Mutating a minibinder against hydroxymethylpyrimidine kinase

The target is hydroxymethylpyrimidine kinase from Enterobacteriaceae, or possibly one domain of it: MKRINALTIAGTDPSGGAGIQADLKTFSALGAYGCSVITALVAQNTRGVQSVYRIEPDFVAAQLDSVFSDVRIDTTKIGMLAETDIVEAVAERLQRYQIQKRGTRHPLCWQKAATRCFHLRRLLRCAVDYCHRFH

The starting binder has 67 residues: GWAVDIFIIDGESAAGVGEDDDPEAVVPLPDLTIDEIREILKRAIEFRKRFPDMTPEEVIRKLAERQ

Here is the predicted structure of the unmutated complex.
Amino acid sequence: MKRINALTIAGTDPSGGAGIQADLKTFSALGAYGCSVITALVAQNTRGVQSVYRIEPDFVAAQLDSVFSDVRIDTTKIGMLAETDIVEAVAERLQRYQIQKRGTRHPLCWQKAATRCFHLRRLLRCAVDYCHRFH
Amino acid sequence: GWAVDIFIIDGESAAGVGEDDDPEAVVPLPDLTIDEIREILKRAIEFRKRFPDMTPEEVIRKLAERQ
Repeated sequence: MKRINALTIAGTDPSGGAGIQADLKTFSALGAYGCSVITALVAQNTRGVQSVYRIEPDFVAAQLDSVFSDVRIDTTKIGMLAETDIVEAVAERLQRYQIQKRGTRHPLCWQKAATRCFHLRRLLRCAVDYCHRFH
Repeated sequence: GWAVDIFIIDGESAAGVGEDDDPEAVVPLPDLTIDEIREILKRAIEFRKRFPDMTPEEVIRKLAERQ
């Protein structure tokens, strides 16, 4: 079975319950190799968000280049993006590195899992299990 | 408020919507192109500015519309 390389494109959560922190924990718990691209530095805790430090779109793109040029990414999660120029930077790089065209399958299991998953963690688990199904 | 997550694996996509990082509604979005994902993300930004209190079910219904 090939190692699954997973990418999260999201903001940070220093309290660890959301953002790239939670995503990386989930990837590791599921046996995937986790990568992250940070779109915003967020001062937050379990009570809410106190402040946001914007990451420039060019630096988001630079992080994407570092990851995509070095790691073959099997699954990508894109969290809520704050600005349209960050969306453009992300979309342009996904297209440049052909991220969507890497898979060719439409298994019933993936569609069923996506319809029935109520938590981010369960949806990511279904994505990783799909990639491991022929272990 | 609500947030939208997009998941891409093996050429398939799905959107998850819920409060913070806890999606309450998930819809498969098969055959999405990167251009369509770009437009979904842009619409989500605008919807959140205009309708920050929309329920996740309403958001998913609106974002599931193909363009």

The binder's first strand pairs with the target backbone at Thr76, Ile78 and Met80, and its side chains reach target Lys77, Trp110, Leu120, Leu123 and Ala127. Its first helix covers a neighboring surface, from target Met80 to Gln100, where hydrophobic patches surround the acidic Glu88.

All structures and binding effects described here are computed, and none has been measured. Each variant is compared with the parent, the best design so far, and all mutations are in the binder.

1. The binder is altered by Asp31Thr + Ile45Glu, and its predicted grip is greatly loosened. No reliable bound structure emerges. In the parent, loop residue Asp31 has no steady contact, whereas helix residue Ile45 rests on target Leu81 through Thr84. Burying a charge there is the likelier problem, though the mutations are not tested separately.

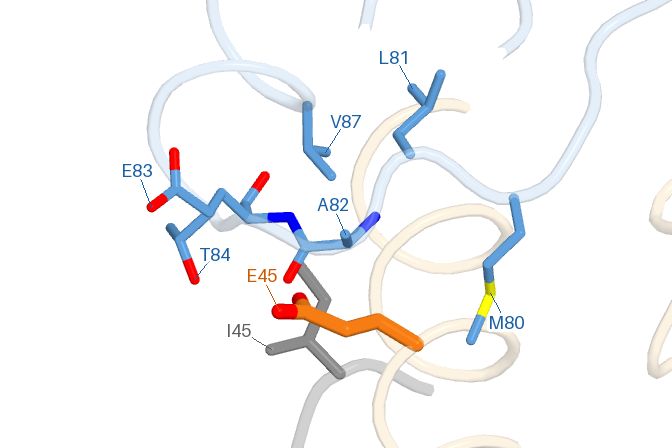
Ile45Glu is shown beside target Leu81 through Thr84, with the old side chain gray, the new one orange and the target residues blue. Dashes in these pictures mark polar contacts in a single prediction; only those that persist from model to model count as bonds in the text.

2. The Phe7Asn variant is assessed next, and its computed binding is far weaker than the parent's. Binder Phe7, on the first strand, lies against target Lys77, Leu120 and Leu123. With asparagine the binder has no convincing placement, probably because a small polar amide cannot replace a ring among these greasy side chains.

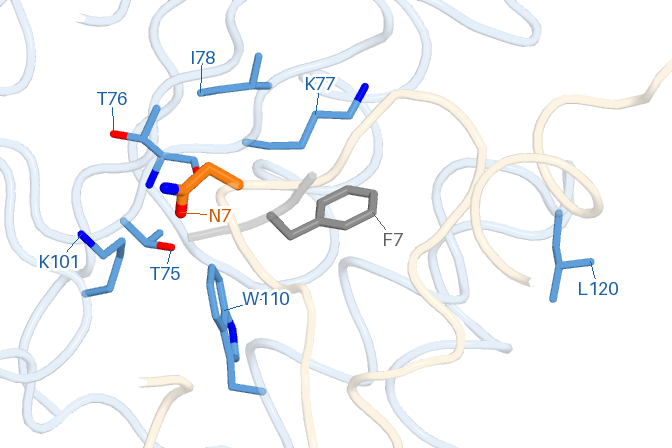
Phe7Asn is shown with target Lys77, Trp110 and Leu120.

3. In the presence of Phe7Trp + Ile8Tyr, modelled binding appears diminished. Binder Trp7 keeps target Lys77 and Leu123 and reaches Phe27, but loses Leu120. Binder Tyr8 retains the backbone hydrogen bonds and adds contact with target Ile99. The strand stays paired, so one or both larger side chains may simply fit less well.

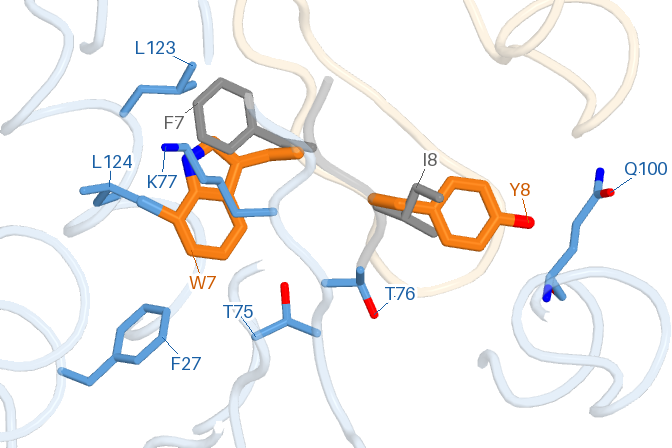
Phe7Trp + Ile8Tyr is shown with target Phe27, Lys77, Gln100 and Leu123.

4. With Asp5Ala + Ile34Pro + Ile45Glu, the binder is expected to bind far less avidly. The complex is no longer well defined. Alanine cannot keep binder Asp5's salt bridge to target Lys77, proline replaces a helix residue lying on target Ala91, Leu94 and Gln95, and the charge at binder position 45 returns. Any of these could contribute.

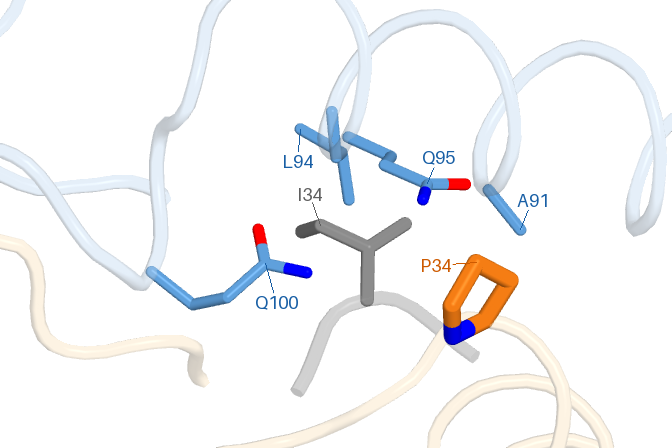
Ile34Pro is shown with target Ala91, Leu94, Gln95 and Gln100.

5. The Asp5Tyr + Leu32Ile variant is predicted to bind more tightly than the parent. Binder Tyr5 gives up the salt bridge but still lies against target Lys77, while loop residue 32 keeps its backbone hydrogen bond to target Gln100. A ring may suit lysine's long hydrocarbon stem, although neither mutation is isolated. Both are carried forward.

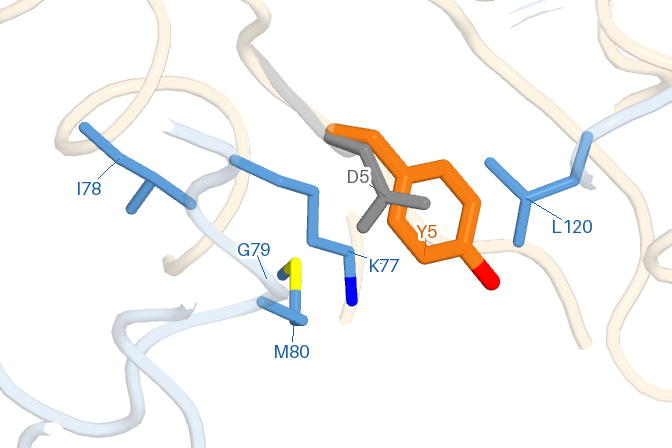
Asp5Tyr is shown with target Lys77, Ile78 and Gly79.

6. The binder receives Asp10Gln + Glu24Pro + Asp31Thr, and its computed hold is much looser. It finds no dependable position. In the parent, Asp10 hydrogen-bonds to target His135 and Asp31 to target Gln111. Binder Glu24, on the third strand, pairs with the backbone of target His119 and Leu120 and forms a salt bridge with Arg121. Proline lacks both the charge and the backbone NH, making it a plausible culprit.

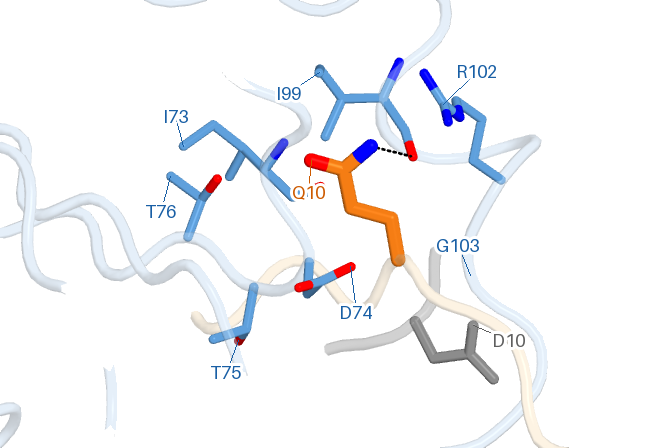
Asp10Gln is shown with target Asp74, Thr75 and Arg102.

7. For Pro23Lys + Leu41Val, predicted binding is far weaker than the parent's. Binder Pro23 only grazes target Leu120, and helix residue Leu41 meets target Val87. The variant cannot be placed reliably, perhaps because the loop loses proline's rigidity, or because valine is shorter and less suited to a helix.

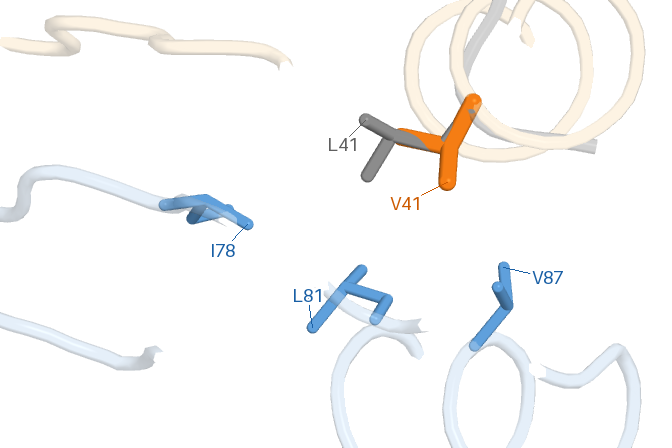
Leu41Val is shown with target Ile78, Leu81 and Val87.

8. With Arg38Met present, modelled binding appears sharply diminished. Binder Arg38, on the first helix, forms a salt bridge with target Glu88 and a hydrogen bond to Gln95. Methionine lies against target Val87, Glu88 and Ala91 but makes neither polar link. Elsewhere, binder Val26 gains a contact while Ile8, Asp10 and Ala44 lose some. Packing alone seems a poor substitute for arginine's charged tip.

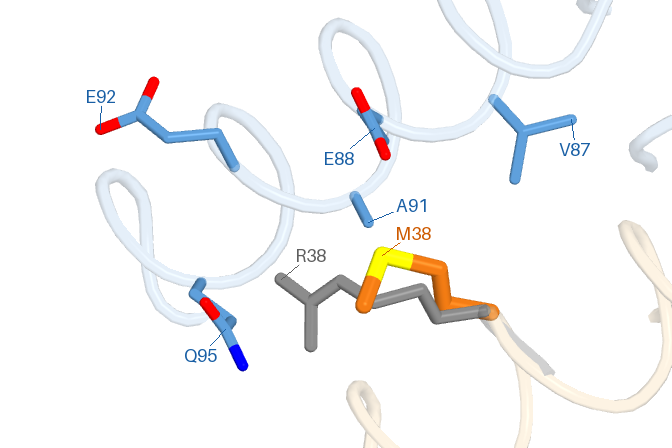
Arg38Met is shown with target Glu88, Ala91 and Gln95.

9. With Leu41Met, the binder is expected to bind about as before. Methionine keeps the helix's contact with target Val87 and extends to Ile78 and Leu81, while binder Phe7 gains target Trp110. The added contacts bring no clear benefit, possibly because ordering a flexible side chain has a cost. The parent is retained.

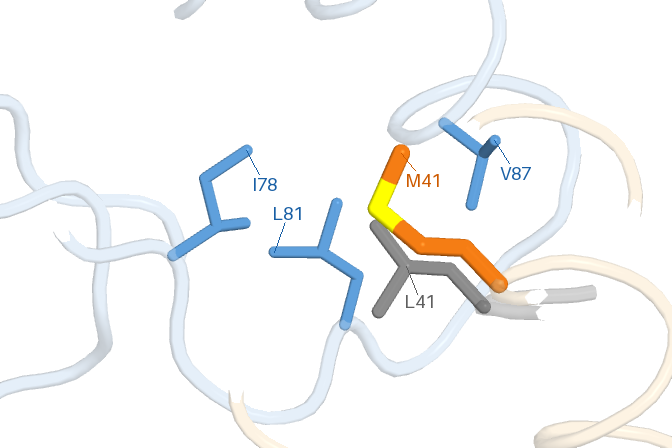
Leu41Met is shown with target Ile78, Leu81 and Val87.

10. The Ile8Phe + Gly11Tyr variant is predicted to bind much less tightly than the parent. No trustworthy complex results. In the parent, Ile8 nestles against target Thr76, Leu94 and Ile99, and Gly11 skims target Ile99 through Lys101. The rings may crowd this corner, or the loop may need glycine's backbone freedom.

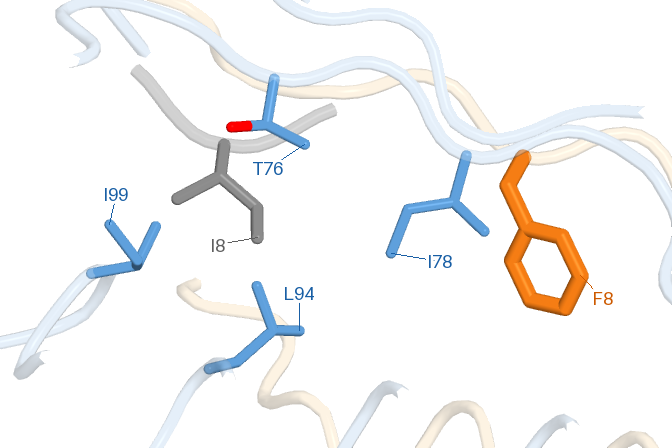
Ile8Phe is shown with target Thr76, Leu94 and Ile99, with the variant laid onto the earlier design's pose.

11. The binder is altered by Ala25Val, and its predicted grip is tightened. Binder Ala25, on the third strand, only brushes target Phe118, and valine has no lasting contact, so the interface does not explain the gain. Valine's preference for strands may steady the binder. The mutation is carried forward.

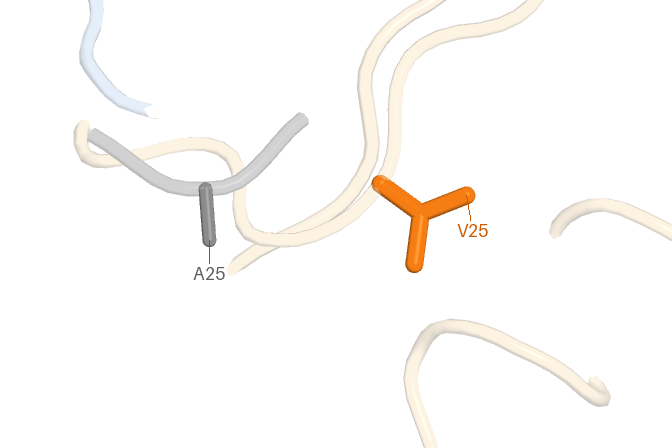
Ala25Val is shown with the old binder laid onto the new pose and no target residue close enough to draw.

12. The Ile60Arg variant has weaker computed binding than the parent. Neither side chain engages the target from this position on the second helix, yet binder Val4 loses its backbone pairing with target Met80. The effect is presumably indirect, perhaps through disturbed packing within the binder.

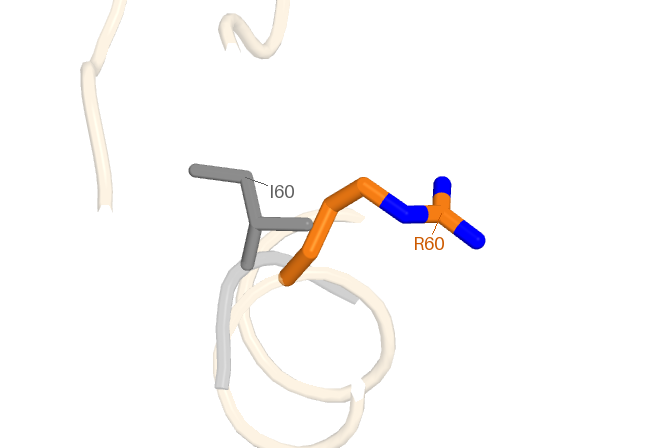
Ile60Arg is shown with no target residue near enough to draw.

13. In the presence of Ile9Val + Ser13Ala + Asp22Glu, modelled binding appears enhanced. The smaller binder Val9 keeps target Trp110, Ala127 and Tyr130 but releases Thr75 and Cys131. On the second strand, position 13 trades a hydrogen bond to target Gln100 for a backbone bond to Gln111. Loop residue 22 switches its hydrogen bond from target His119 to the backbone of Leu120, and binder Tyr5 gains target Gly79. The binder may seat better overall, but no single mutation can be credited. All three are carried forward.

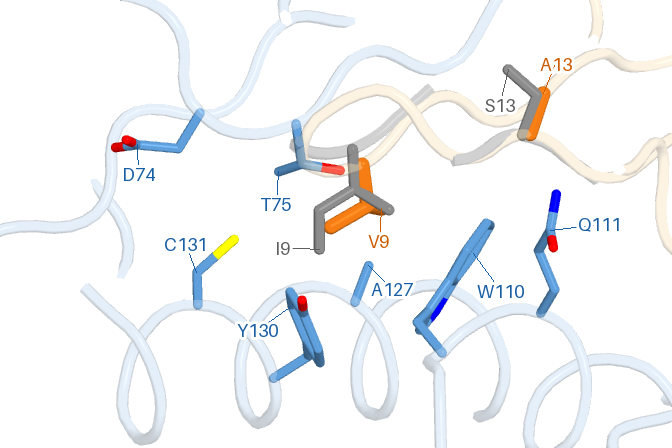
Ile9Val + Ser13Ala is shown with target Trp110, Gln111, Ala127 and Tyr130.

14. With Lys42Ala, the binder is expected to bind much as before. This helix position loses its salt bridge to target Glu88 and now only skims Thr84 and Val87. The bridge seems dispensable, perhaps because binder Arg38 engages the same glutamate. The parent keeps its lysine.

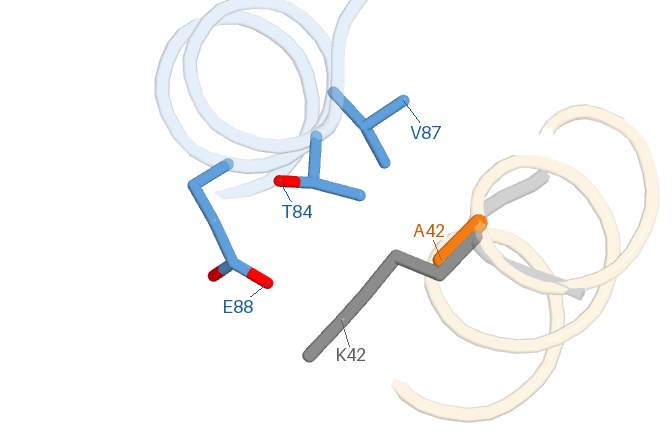
Lys42Ala is shown with target Thr84, Val87 and Glu88.

15. Taken alone, Val4Trp is predicted to make binding less tight. The strand's backbone bond to target Met80 survives, but the large ring finds no packing of its own on the target. Binder Tyr5 loses target Gly79 while binder Lys42 gains packing against target Glu88, suggesting an unhelpful shift to accommodate the bulk.

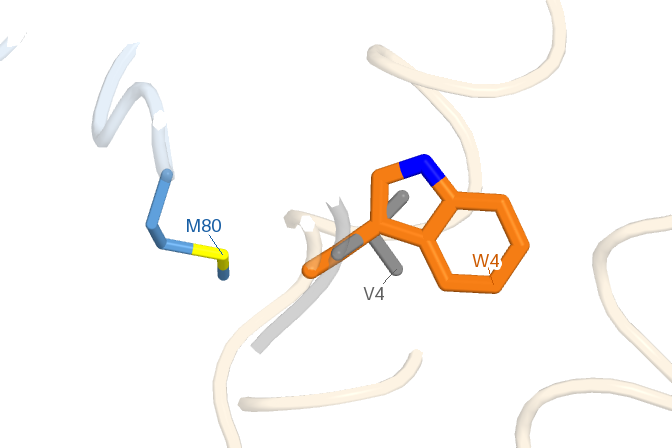
Val4Trp is shown with target Met80.

16. The binder receives Glu12Ile + Pro30Val, and its computed hold is loosened. On the second strand, Ile12 keeps target Gln111 and adds Trp110, while loop position 30 still just grazes Gln111. Binder Tyr5 loses target Gly79, but that also happens harmlessly with Lys42Ala, so the contacts leave this result unexplained.

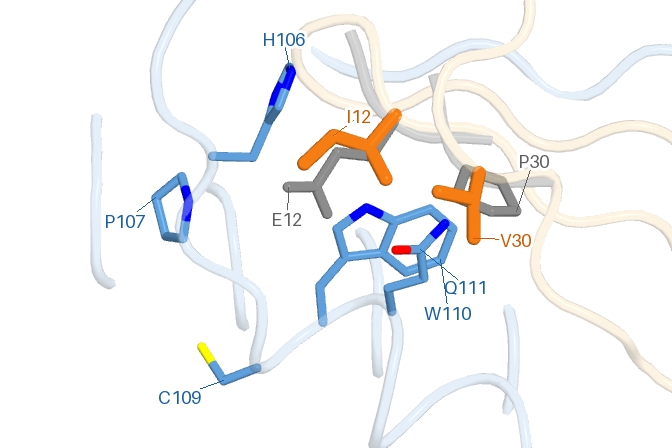
Glu12Ile + Pro30Val is shown with target Trp110 and Gln111.

17. For Ile45Val + Lys62Arg, predicted binding is on par with the parent's. Binder Val45 loses target Leu81 but still covers Ala82 through Thr84, and position 62, on the second helix, has no steady contact either way. A smaller hydrophobic residue thus seems tolerated at 45. Neither mutation is kept.

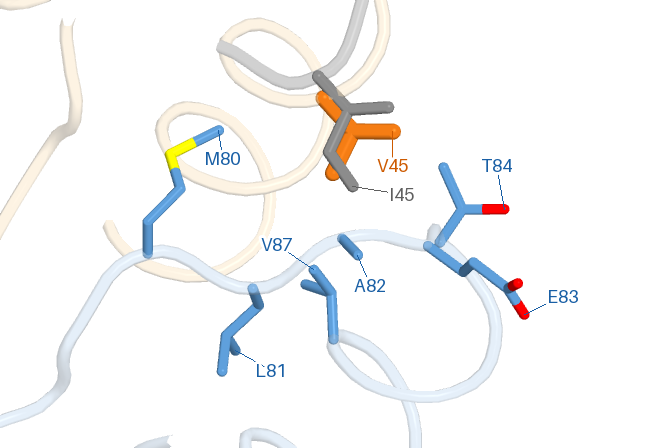
Ile45Val is shown with target Leu81 through Thr84.

18. With Tyr5Ala + Ala13Ile + Ile34Pro, modelled binding appears diminished. Binder Ala5 scarcely reaches target Lys77, and binder Ile13 loses the backbone bond to target Gln111. Binder Pro34 meets target Ile99 in place of Ala91, Leu94, Gln95 and Gln100. Contact thins in several regions, so the cause may be shared.

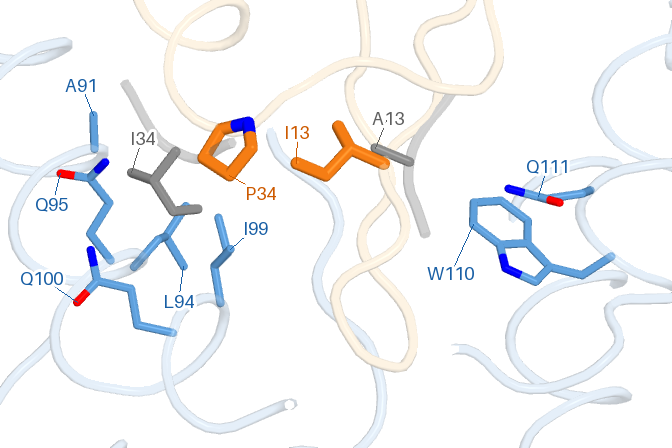
Ile34Pro + Ala13Ile is shown with target Ala91, Leu94, Ile99 and Gln111.

The best design is variant 13, which is predicted to bind far better than the start and has a confidently modelled interface. It carries Asp5Tyr + Ile9Val + Ser13Ala + Asp22Glu + Ala25Val + Leu32Ile: GWAVYIFIVDGEAAAGVGEDDEPEVVVPLPDITIDEIREILKRAIEFRKRFPDMTPEEVIRKLAERQ

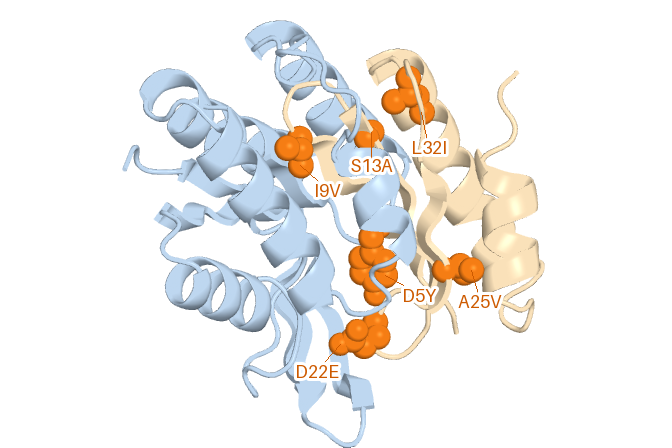
The final complex is shown with the target pale blue, the binder pale orange and the side chains that differ from the start as orange spheres.

The predictions favor a binder whose positions 4, 6 and 8 pair with the target backbone at Met80, Ile78 and Thr76. Along that strand they favor phenylalanine at 7, facing target Leu120 and Leu123, and compact branched residues at 4 and 8. Tyrosine at 5 and valine at 9 belong to favorable combinations, while valine at 25 helps on its own without steady target contact.

On the helix, the predictions favor arginine at 38 against target Glu88, flanked by hydrophobic side chains at 34, 41 and 45. Methionine at 41, alanine at 42 and valine at 45 are tolerated. They disfavor asparagine at 7, tryptophan at 4, methionine at 38 and arginine at 60. On the less certain evidence of combined mutations, they also argue against aromatic rings at 8, proline at 24 or 34, and glutamate at 45.